# Designing a minibinder against a RinA family phage regulator

Target, a RinA family phage transcriptional regulator from Eubacteriales (possibly one domain of it): MQAEEIMEKKIASAMEVCKKYNRIKADGKKAEAVWKYNLDMAADAKYPKETEMYEEYADKALAGFKASIKWLKIVDRAMRMVLPYEAEQVLIQHFVEGKPLKSIRGGRNQYMSRTTATKYKKIGIQKLADNISSVEADLKKLEETLENSL

Starting binder, 94 residues: SRPRRLLERLARAVEDDDEDVDEYSFEGFDDDDDDGEPYEEAIENFKRALVYIRKGKFERAEEFIEAIGDASPEAREALEAYLKKEKKKAAAEQ

Folding the sequences together gives this model.
Amino acid sequence: MQAEEIMEKKIASAMEVCKKYNRIKADGKKAEAVWKYNLDMAADAKYPKETEMYEEYADKALAGFKASIKWLKIVDRAMRMVLPYEAEQVLIQHFVEGKPLKSIRGGRNQYMSRTTATKYKKIGIQKLADNISSVEADLKKLEETLENSL
Amino acid sequence: SRPRRLLERLARAVEDDDEDVDEYSFEGFDDDDDDGEPYEEAIENFKRALVYIRKGKFERAEEFIEAIGDASPEAREALEAYLKKEKKKAAAEQ
């Protein structure tokens, strides 16, 4: 009972990681843009207090951008370790590349049936949950850093 | 490592007076190497120094050049040469 509840929570967490992947990527690009903007403003500022203010905002934005890169790297690595190959590919093509399940290609670049893709999606999320279980707290902290930078 | 190669490319771009140096980005770091952090920090300091040099804030730029430390003597040399060139240009425009 308790072990099943823990596993269900880990699967739900892995699903949320998959669903937010492209948002984390987009927010990282936003944080990089905010960093560059504030650095330019700091360099243009007349007064030391203005320079300090813009540098502080730039530092915060850069921390968020770097957090997004690290988050994506951890998740990419965890997805690459998923077996079988078809489960890995469903995760990448569906959640990273945005393909609908009917458009996903497996071995020999062959389309899967929707039923087969759904099965491999479930398997993929279960395996991903195992692969990220030890780093869930790290991922959450990185998400918070990115959120706070924007 | 990819951060080291990026830093080397940045240094060469500055030495060659390459207008495209700003197009080099943190995006696409694919560093599987645990010793990449000193180069990532050096890249940050390199880019900050460039912004301040271009705006004529030379004292502030020197702080960021110094912060590169030993991660890349080549990057520091490139920035110091650029800084000297920009200082002469600013003095001549006075």
């Amino acid at each position: 009972m308790q072990a099943e509840e823990i596993m269900e929570k880990k699967i739900a967490s892995a699903m949320e990681v998959c669903k937010k992947y492209n948002r984390i990527k987009a927010d990282g690009k936003k944080a990089e843009a905010v960093w560059k903007y504030n650095l330019d403003m700091a360099a243009d500022a007349k007064y030391p207090k203005e320079t300090e203010m813009y540098e502080e905002y730039a530092d915060k934005a850069l921390a968020g951008f770097k957090a997004s890169i690290k988050w994506l790297k951890i998740v990419d690595r965890a997805m690459r370790m998923v077996l079988p190959y078809e489960a890995e590919q469903v995760l990448i093509q569906h959640f990273v590349e945005g393909k609908p399940l009917k458009s996903i290609r497996g071995g020999r670049n062959q389309y899967m049936s929707r039923t087969t893709a759904t099965k491999y999606k479930k398997i993929g999320i279960q395996k991903l949950a195992d692969n990220i279980s030890s780093v869930e707290a790290d991922l959450k902290k990185l998400e918070e850093t990115l959120e706070n930078s924007l | 490592s990819r951060p080291r190669r990026l830093l080397e490319r940045l240094a060469r771009a500055v030495e060659d007076d390459d207008e495209d140096v700003d197009e080099y980005s943190f995006e696409g770091f694919d560093d599987d190497d645990d010793d990449g952090e000193p180069y990532e920090e050096a890249i940050e300091n390199f880019k900050r120094a460039l912004v301040y040099i271009r705006k004529g804030k030379f004292e502030r730029a020197e702080e960021f050049i110094e912060a590169i430390g030993d991660a890349s003597p080549e990057a520091r040399e490139a920035l110091e040469a650029y800084l000297k060139k920009e200082k002469k240009k600013a003095a001549a425009e006075q």

The site was a helical surface of the target, where the hydrophobic Trp35, Leu39, Ala43, Leu62, Phe65 and Ile69 lay among charged residues such as Asp40, Asp44, Glu55, Asp59 and Lys66. Every structure and outcome here was computed, and none has been verified by experiment. Each trial was built on the best design so far, the incumbent.

## Trial 1

Binder Lys47 went to Ser and Val51 to Tyr in helix 3, and Ile68 to Val in helix 4. Their original contacts were unknown, since the starting design could not be placed reliably on the target.

The modelled interface improved, and this became the incumbent. Ser47 sat against target Trp35, Tyr51 lay on target Leu39 and Asp40, and Val68 made no lasting contact. Plausibly the small serine left room for the indole while tyrosine covered more surface than valine could, though neither was tested alone.

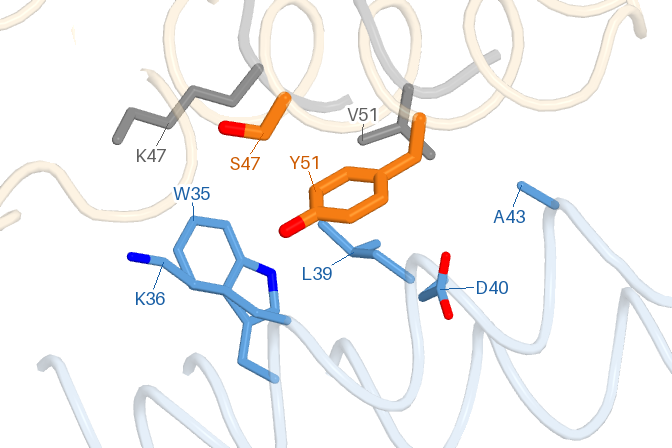
Binder Val51 to Tyr and Lys47 to Ser near target Trp35, Leu39 and Asp40, with old side chains gray, new ones orange and target residues blue. Each close-up shows one of several predicted models, with close polar atoms joined by dashes; the text goes by what most predictions agree on, which may be fewer bonds.

## Trial 2

Binder Glu44 went to Asp and Lys57 to Arg. The helix 3 glutamate had touched target Leu62 and paired with Lys66, while the loop lysine had hydrogen-bonded to the backbone of target Ala43 and Ala45.

The pair was predicted to boost binding and was kept. Binder Asp44 retained both contacts, and Arg57 rested on target Ala43 and formed a salt bridge with target Asp44. The pose shifted, taking binder Phe26 from target Glu32 and Trp35 onto Leu62, Lys66 and Ile69, and breaking a backbone hydrogen bond from binder Tyr24 to target Lys36. Either the new ion pair or the reseated ring may have helped.

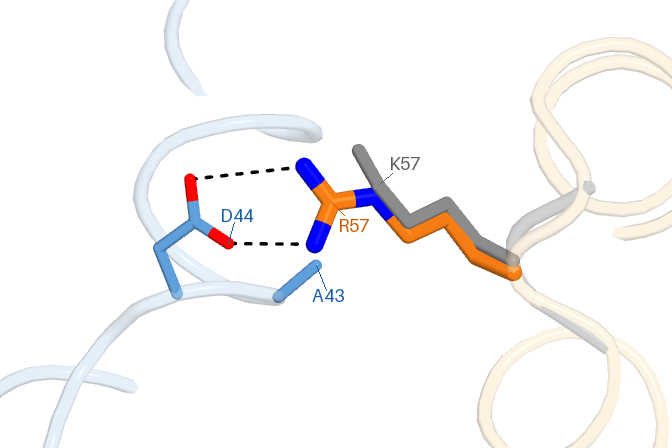
Binder Lys57 to Arg beside target Ala43 and Asp44, with the old binder laid onto the new pose.

## Trial 3

Binder Phe29 went to Tyr, Asp30 to Trp and Arg60 to Thr. In the loop, Phe29 had leaned on target Lys66 and Asp30 had grazed Lys70. From helix 4, Arg60 had covered target Ala43 and paired with Glu55.

The variant came out far behind in the prediction, with no dependable pose. Threonine has neither the reach nor the charge for that salt bridge, although the bulky tryptophan could also have been responsible.

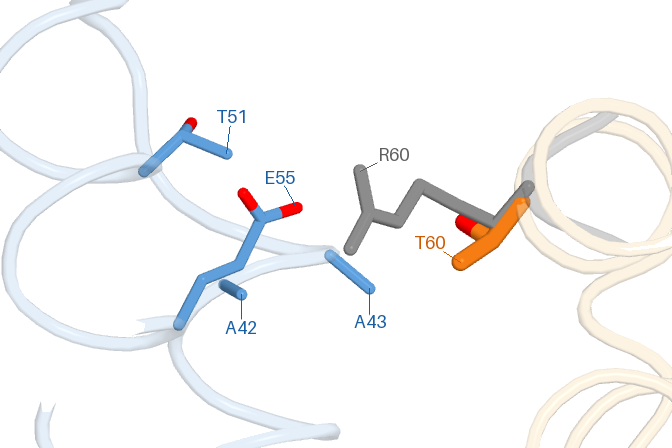
Binder Arg60 to Thr near target Ala43 and Glu55, with the variant laid onto the earlier pose.

## Trial 4

Binder Ala13, in helix 1 with no stable target contact, went to Leu. Phe29, which lay against target Lys66, went to Lys.

Predicted binding was essentially unchanged, and the incumbent stayed. Leu13 found no partner, Lys29 only brushed target Lys73, and binder Phe26 traded target Lys66 for Trp35. The ring at 29 appeared dispensable.

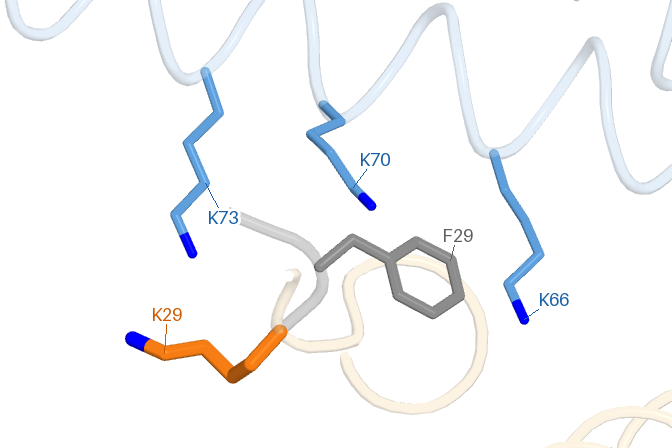
Binder Phe29 to Lys near target Lys66, Lys70 and Lys73.

## Trial 5

Binder Arg48 went to Ile, Tyr51 to His, Arg57 to Thr and Phe64 to Met. Arg48, in helix 3, had lain on target Leu39 and paired with Asp59. Tyr51 had spanned target Lys36, Leu39 and Asp40, hydrogen-bonding to the last. Arg57 had held target Ala43 and Asp44, and Phe64 had skimmed target Glu55.

The modelled interface deteriorated severely, leaving no credible placement. Removing two cations that faced carboxylates, while shrinking the ring at 51, probably cost too much at once.

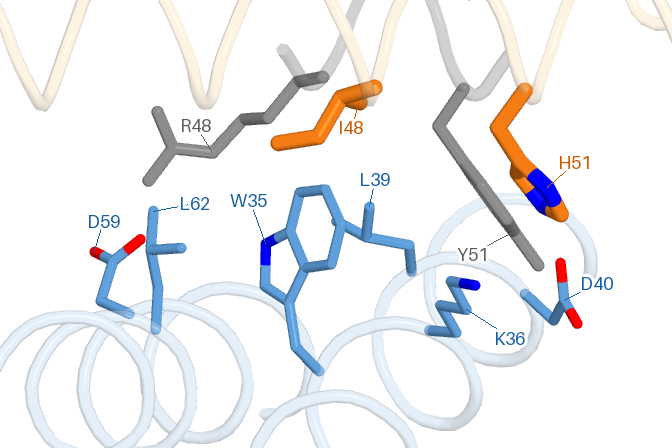
Binder Tyr51 to His and Arg48 to Ile near target Leu39, Asp40 and Asp59, with the variant laid onto the earlier pose.

## Trial 6

Binder Phe26 went to Pro and Asp30 to Phe. From helix 2, Phe26 had nestled among target Leu62, Phe65, Lys66 and Ile69, whereas Asp30 just reached Lys70.

These swaps were predicted to diminish binding sharply, and the pose became uncertain. Proline would vacate much of the hydrophobic patch and could distort the helix, but the lost acid at 30 may also have mattered.

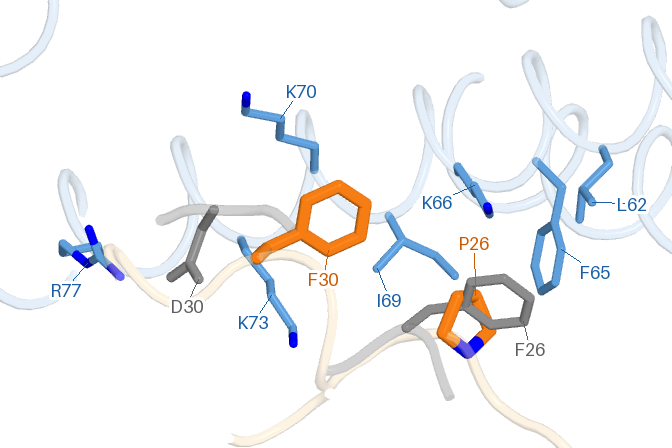
Binder Phe26 to Pro and Asp30 to Phe near target Leu62, Phe65, Ile69 and Lys70.

## Trial 7

Binder Lys55 went to Arg and Arg57 to Val. Their salt bridges had been with target Asp40 and Asp44, respectively.

The prediction put this variant far behind, without a trustworthy pose. Position 55 kept its charge, so suspicion fell more on valine, which cannot pair with an aspartate.

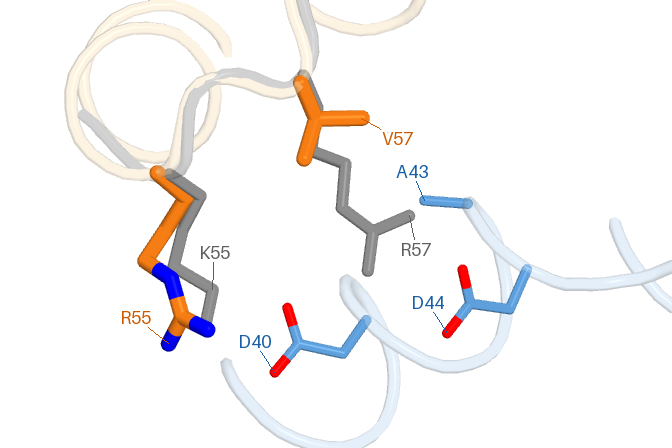
Binder Lys55 to Arg and Arg57 to Val near target Asp40, Ala43 and Asp44, with the variant laid onto the earlier pose.

## Trial 8

Binder Asp30, at the fringe of target Lys70, went to Leu. Arg57, on target Ala43 and Asp44, went back to Lys.

Predicted binding fell steeply, and no clear pose emerged. Charge alone may not replace arginine's broad guanidinium group. However, Lys57 had supported a pose in trial 1, and position 30 had again turned hydrophobic, so the cause was ambiguous.

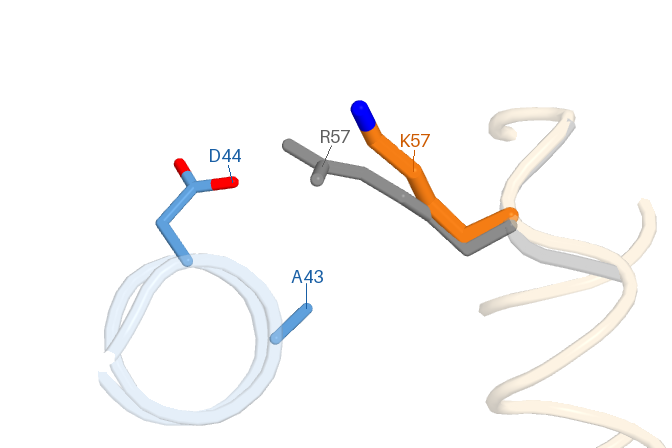
Binder Arg57 to Lys beside target Ala43 and Asp44, with the variant laid onto the earlier pose.

## Trial 9

Binder Ser25 went to Ala in helix 2, Glu41 to Lys and Ile43 to Ala in helix 3, and Ala71 to Val in helix 4. None had touched the target consistently.

The variant came out ahead in the prediction and became the incumbent. The new residues stayed off the target too, so contacts did not explain the gain. An effect on the binder's own helices was possible.

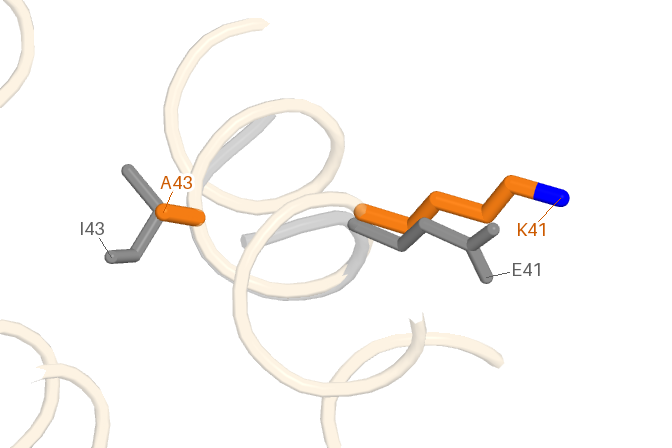
Binder Glu41 to Lys and Ile43 to Ala, with no target residue close enough to draw.

## Trial 10

Binder Phe26 went to Ile, Gly28 to Ile, Asp44 to Gln and Phe64 to Leu. Phe26 now contacted target Trp35, Leu62, Phe65 and Ile69, and binder Asp44 held target Leu62 and Lys66. Gly28, in the loop, and Phe64 had only glanced off target Lys73 and Glu55, respectively.

The modelled interface deteriorated greatly. Ile26 reached only target Phe65, Gln44 kept Leu62 but lost the salt bridge, and Leu64 lost touch. Binder Lys55 also parted from target Asp40. Ile28 settled against target Lys66 and Lys70, apparently poor compensation for the lost aromatic packing and ion pairs.

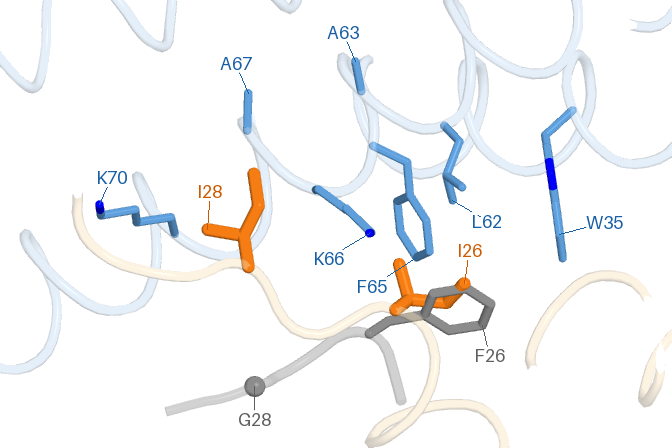
Binder Phe26 to Ile and Gly28 to Ile near target Trp35, Leu62, Phe65, Lys66 and Lys70.

## Trial 11

Binder Asp33 went to Gly in the loop, and Pro73 to Glu in helix 5. Neither had a regular partner on the target.

Together they were predicted to boost binding, and both were carried forward. Neither new residue engaged the target. A more flexible loop or a more regular helix might have helped, but the contacts gave no explanation.

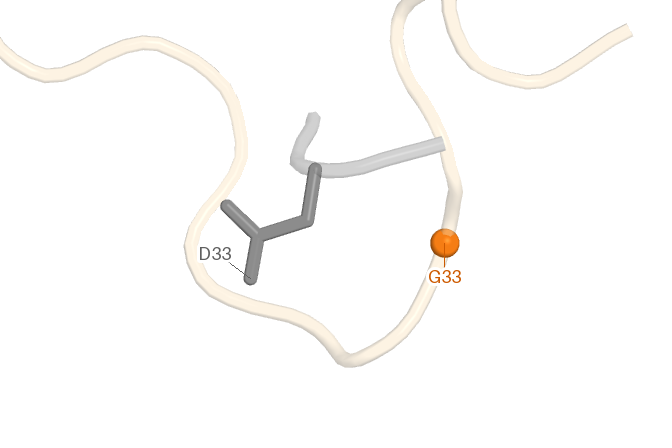
Binder Asp33 to Gly, with the old binder laid onto the new pose and no target residue close enough to draw.

## Trial 12

Binder Phe29 went to Lys and Pro38, in helix 3, to Glu. In this incumbent, neither made a persistent target contact.

The prediction came out about level, so the swaps were dropped. Both new side chains stayed clear, while binder Glu27 settled onto target Ile69. As in trial 4, position 29 seemed tolerant of lysine.

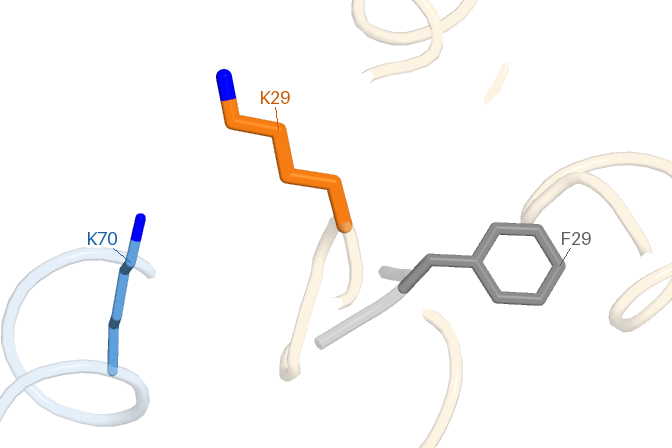
Binder Phe29 to Lys near target Lys70.

## Trial 13

Binder Glu27 went to Arg, Tyr51 to Phe and Arg57 to Lys. Glu27, in helix 2, had lightly touched target Ile69 and Lys73. Tyr51 had covered target Lys36 and Leu39 and hydrogen-bonded to Asp40, and Arg57 had engaged target Ala43 and Asp44.

The variant fell far behind in the prediction and could not be placed reliably. Phenylalanine lacks the hydroxyl for that hydrogen bond, Arg27 could repel target Lys73, and Lys57 might pair less well. Any of these could have contributed.

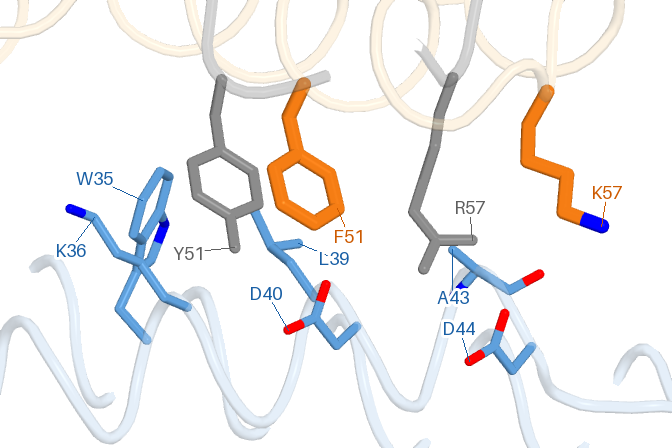
Binder Tyr51 to Phe and Arg57 to Lys near target Leu39, Asp40, Ala43 and Asp44.

## Trial 14

Binder Tyr82 went to Leu and Glu86 to Met, both in helix 5 and without steady target contacts.

The swaps were predicted to diminish binding greatly. Neither new residue met the target, yet binder Phe26 lost target Ile69 and Arg48 lost target Leu39, while Phe29 gained target Lys66. Altered packing within the binder may have spread to the interface.

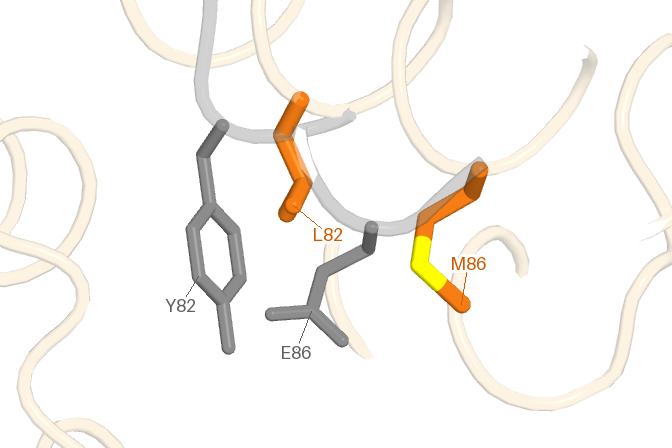
Binder Tyr82 to Leu and Glu86 to Met, with no target residue close enough to draw.

## Trial 15

Binder Glu8 went to Ala, Tyr24 to Val, Asp44 to Glu and Tyr51 to Val. The first two had no stable target contacts. Binder Asp44 had held target Leu62 and Lys66, and Tyr51 had spanned target Lys36, Leu39 and Asp40.

The modelled interface deteriorated badly. Ala8 and Val24 stayed off the target and Glu44 kept both contacts, but Val51 reached only target Leu39. In a shifted pose, binder Phe26 lost target Leu62 and Ile69, and Tyr52 lost its hydrogen bond to the target Leu39 backbone. Binder Phe29 moved onto target Lys66 and Ile69, and Arg2 came unfavorably close to target Lys73. Losing the tyrosine at 51 was a plausible trigger.

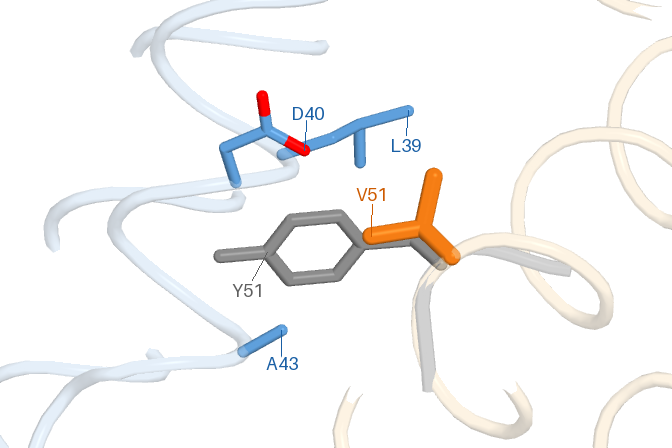
Binder Tyr51 to Val near target Leu39, Asp40 and Ala43, with the old binder laid onto the new pose.

## What this target wants

The best design came from trial 11 and carried the swaps of trials 1, 2, 9 and 11. It came out far ahead of the start in the prediction, with a confidently modelled interface.

Final binder: SRPRRLLERLARAVEDDDEDVDEYAFEGFDDDGDDGEPYEKAADNFSRALYYIRKGRFERAEEFIEAVGDVSEEAREALEAYLKKEKKKAAAEQ

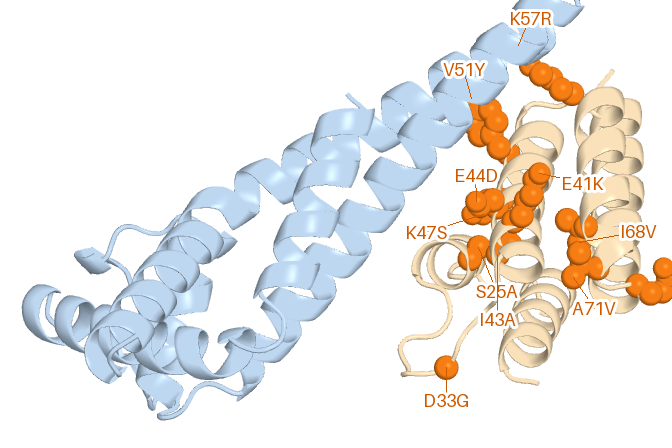
The final complex, with the target pale blue, the binder pale orange and side chains that differ from the start as orange spheres.

The predictions favored an aromatic ring at binder position 26, covering target Trp35, Leu62, Phe65 and Ile69, and a small serine at 47 against Trp35. They favored tyrosines at 51 and 52, packing around target Leu39 and hydrogen-bonding to target Asp40 and the Leu39 backbone, respectively.

Complementary charges completed the modelled interface. Binder Arg48, Lys55, Arg57 and Arg60 met target Asp59, Asp40, Asp44 and Glu55, respectively, with the arginines also lying across target Leu39 or Ala43. An acid at binder position 44 paired with target Lys66.

The predictions disfavored variants that shrank the rings at binder 26 or 51, removed these charges, replaced Arg57, made Asp30 hydrophobic or altered Tyr82 and Glu86. Because every trial combined swaps, these preferences remain inferences rather than isolated effects.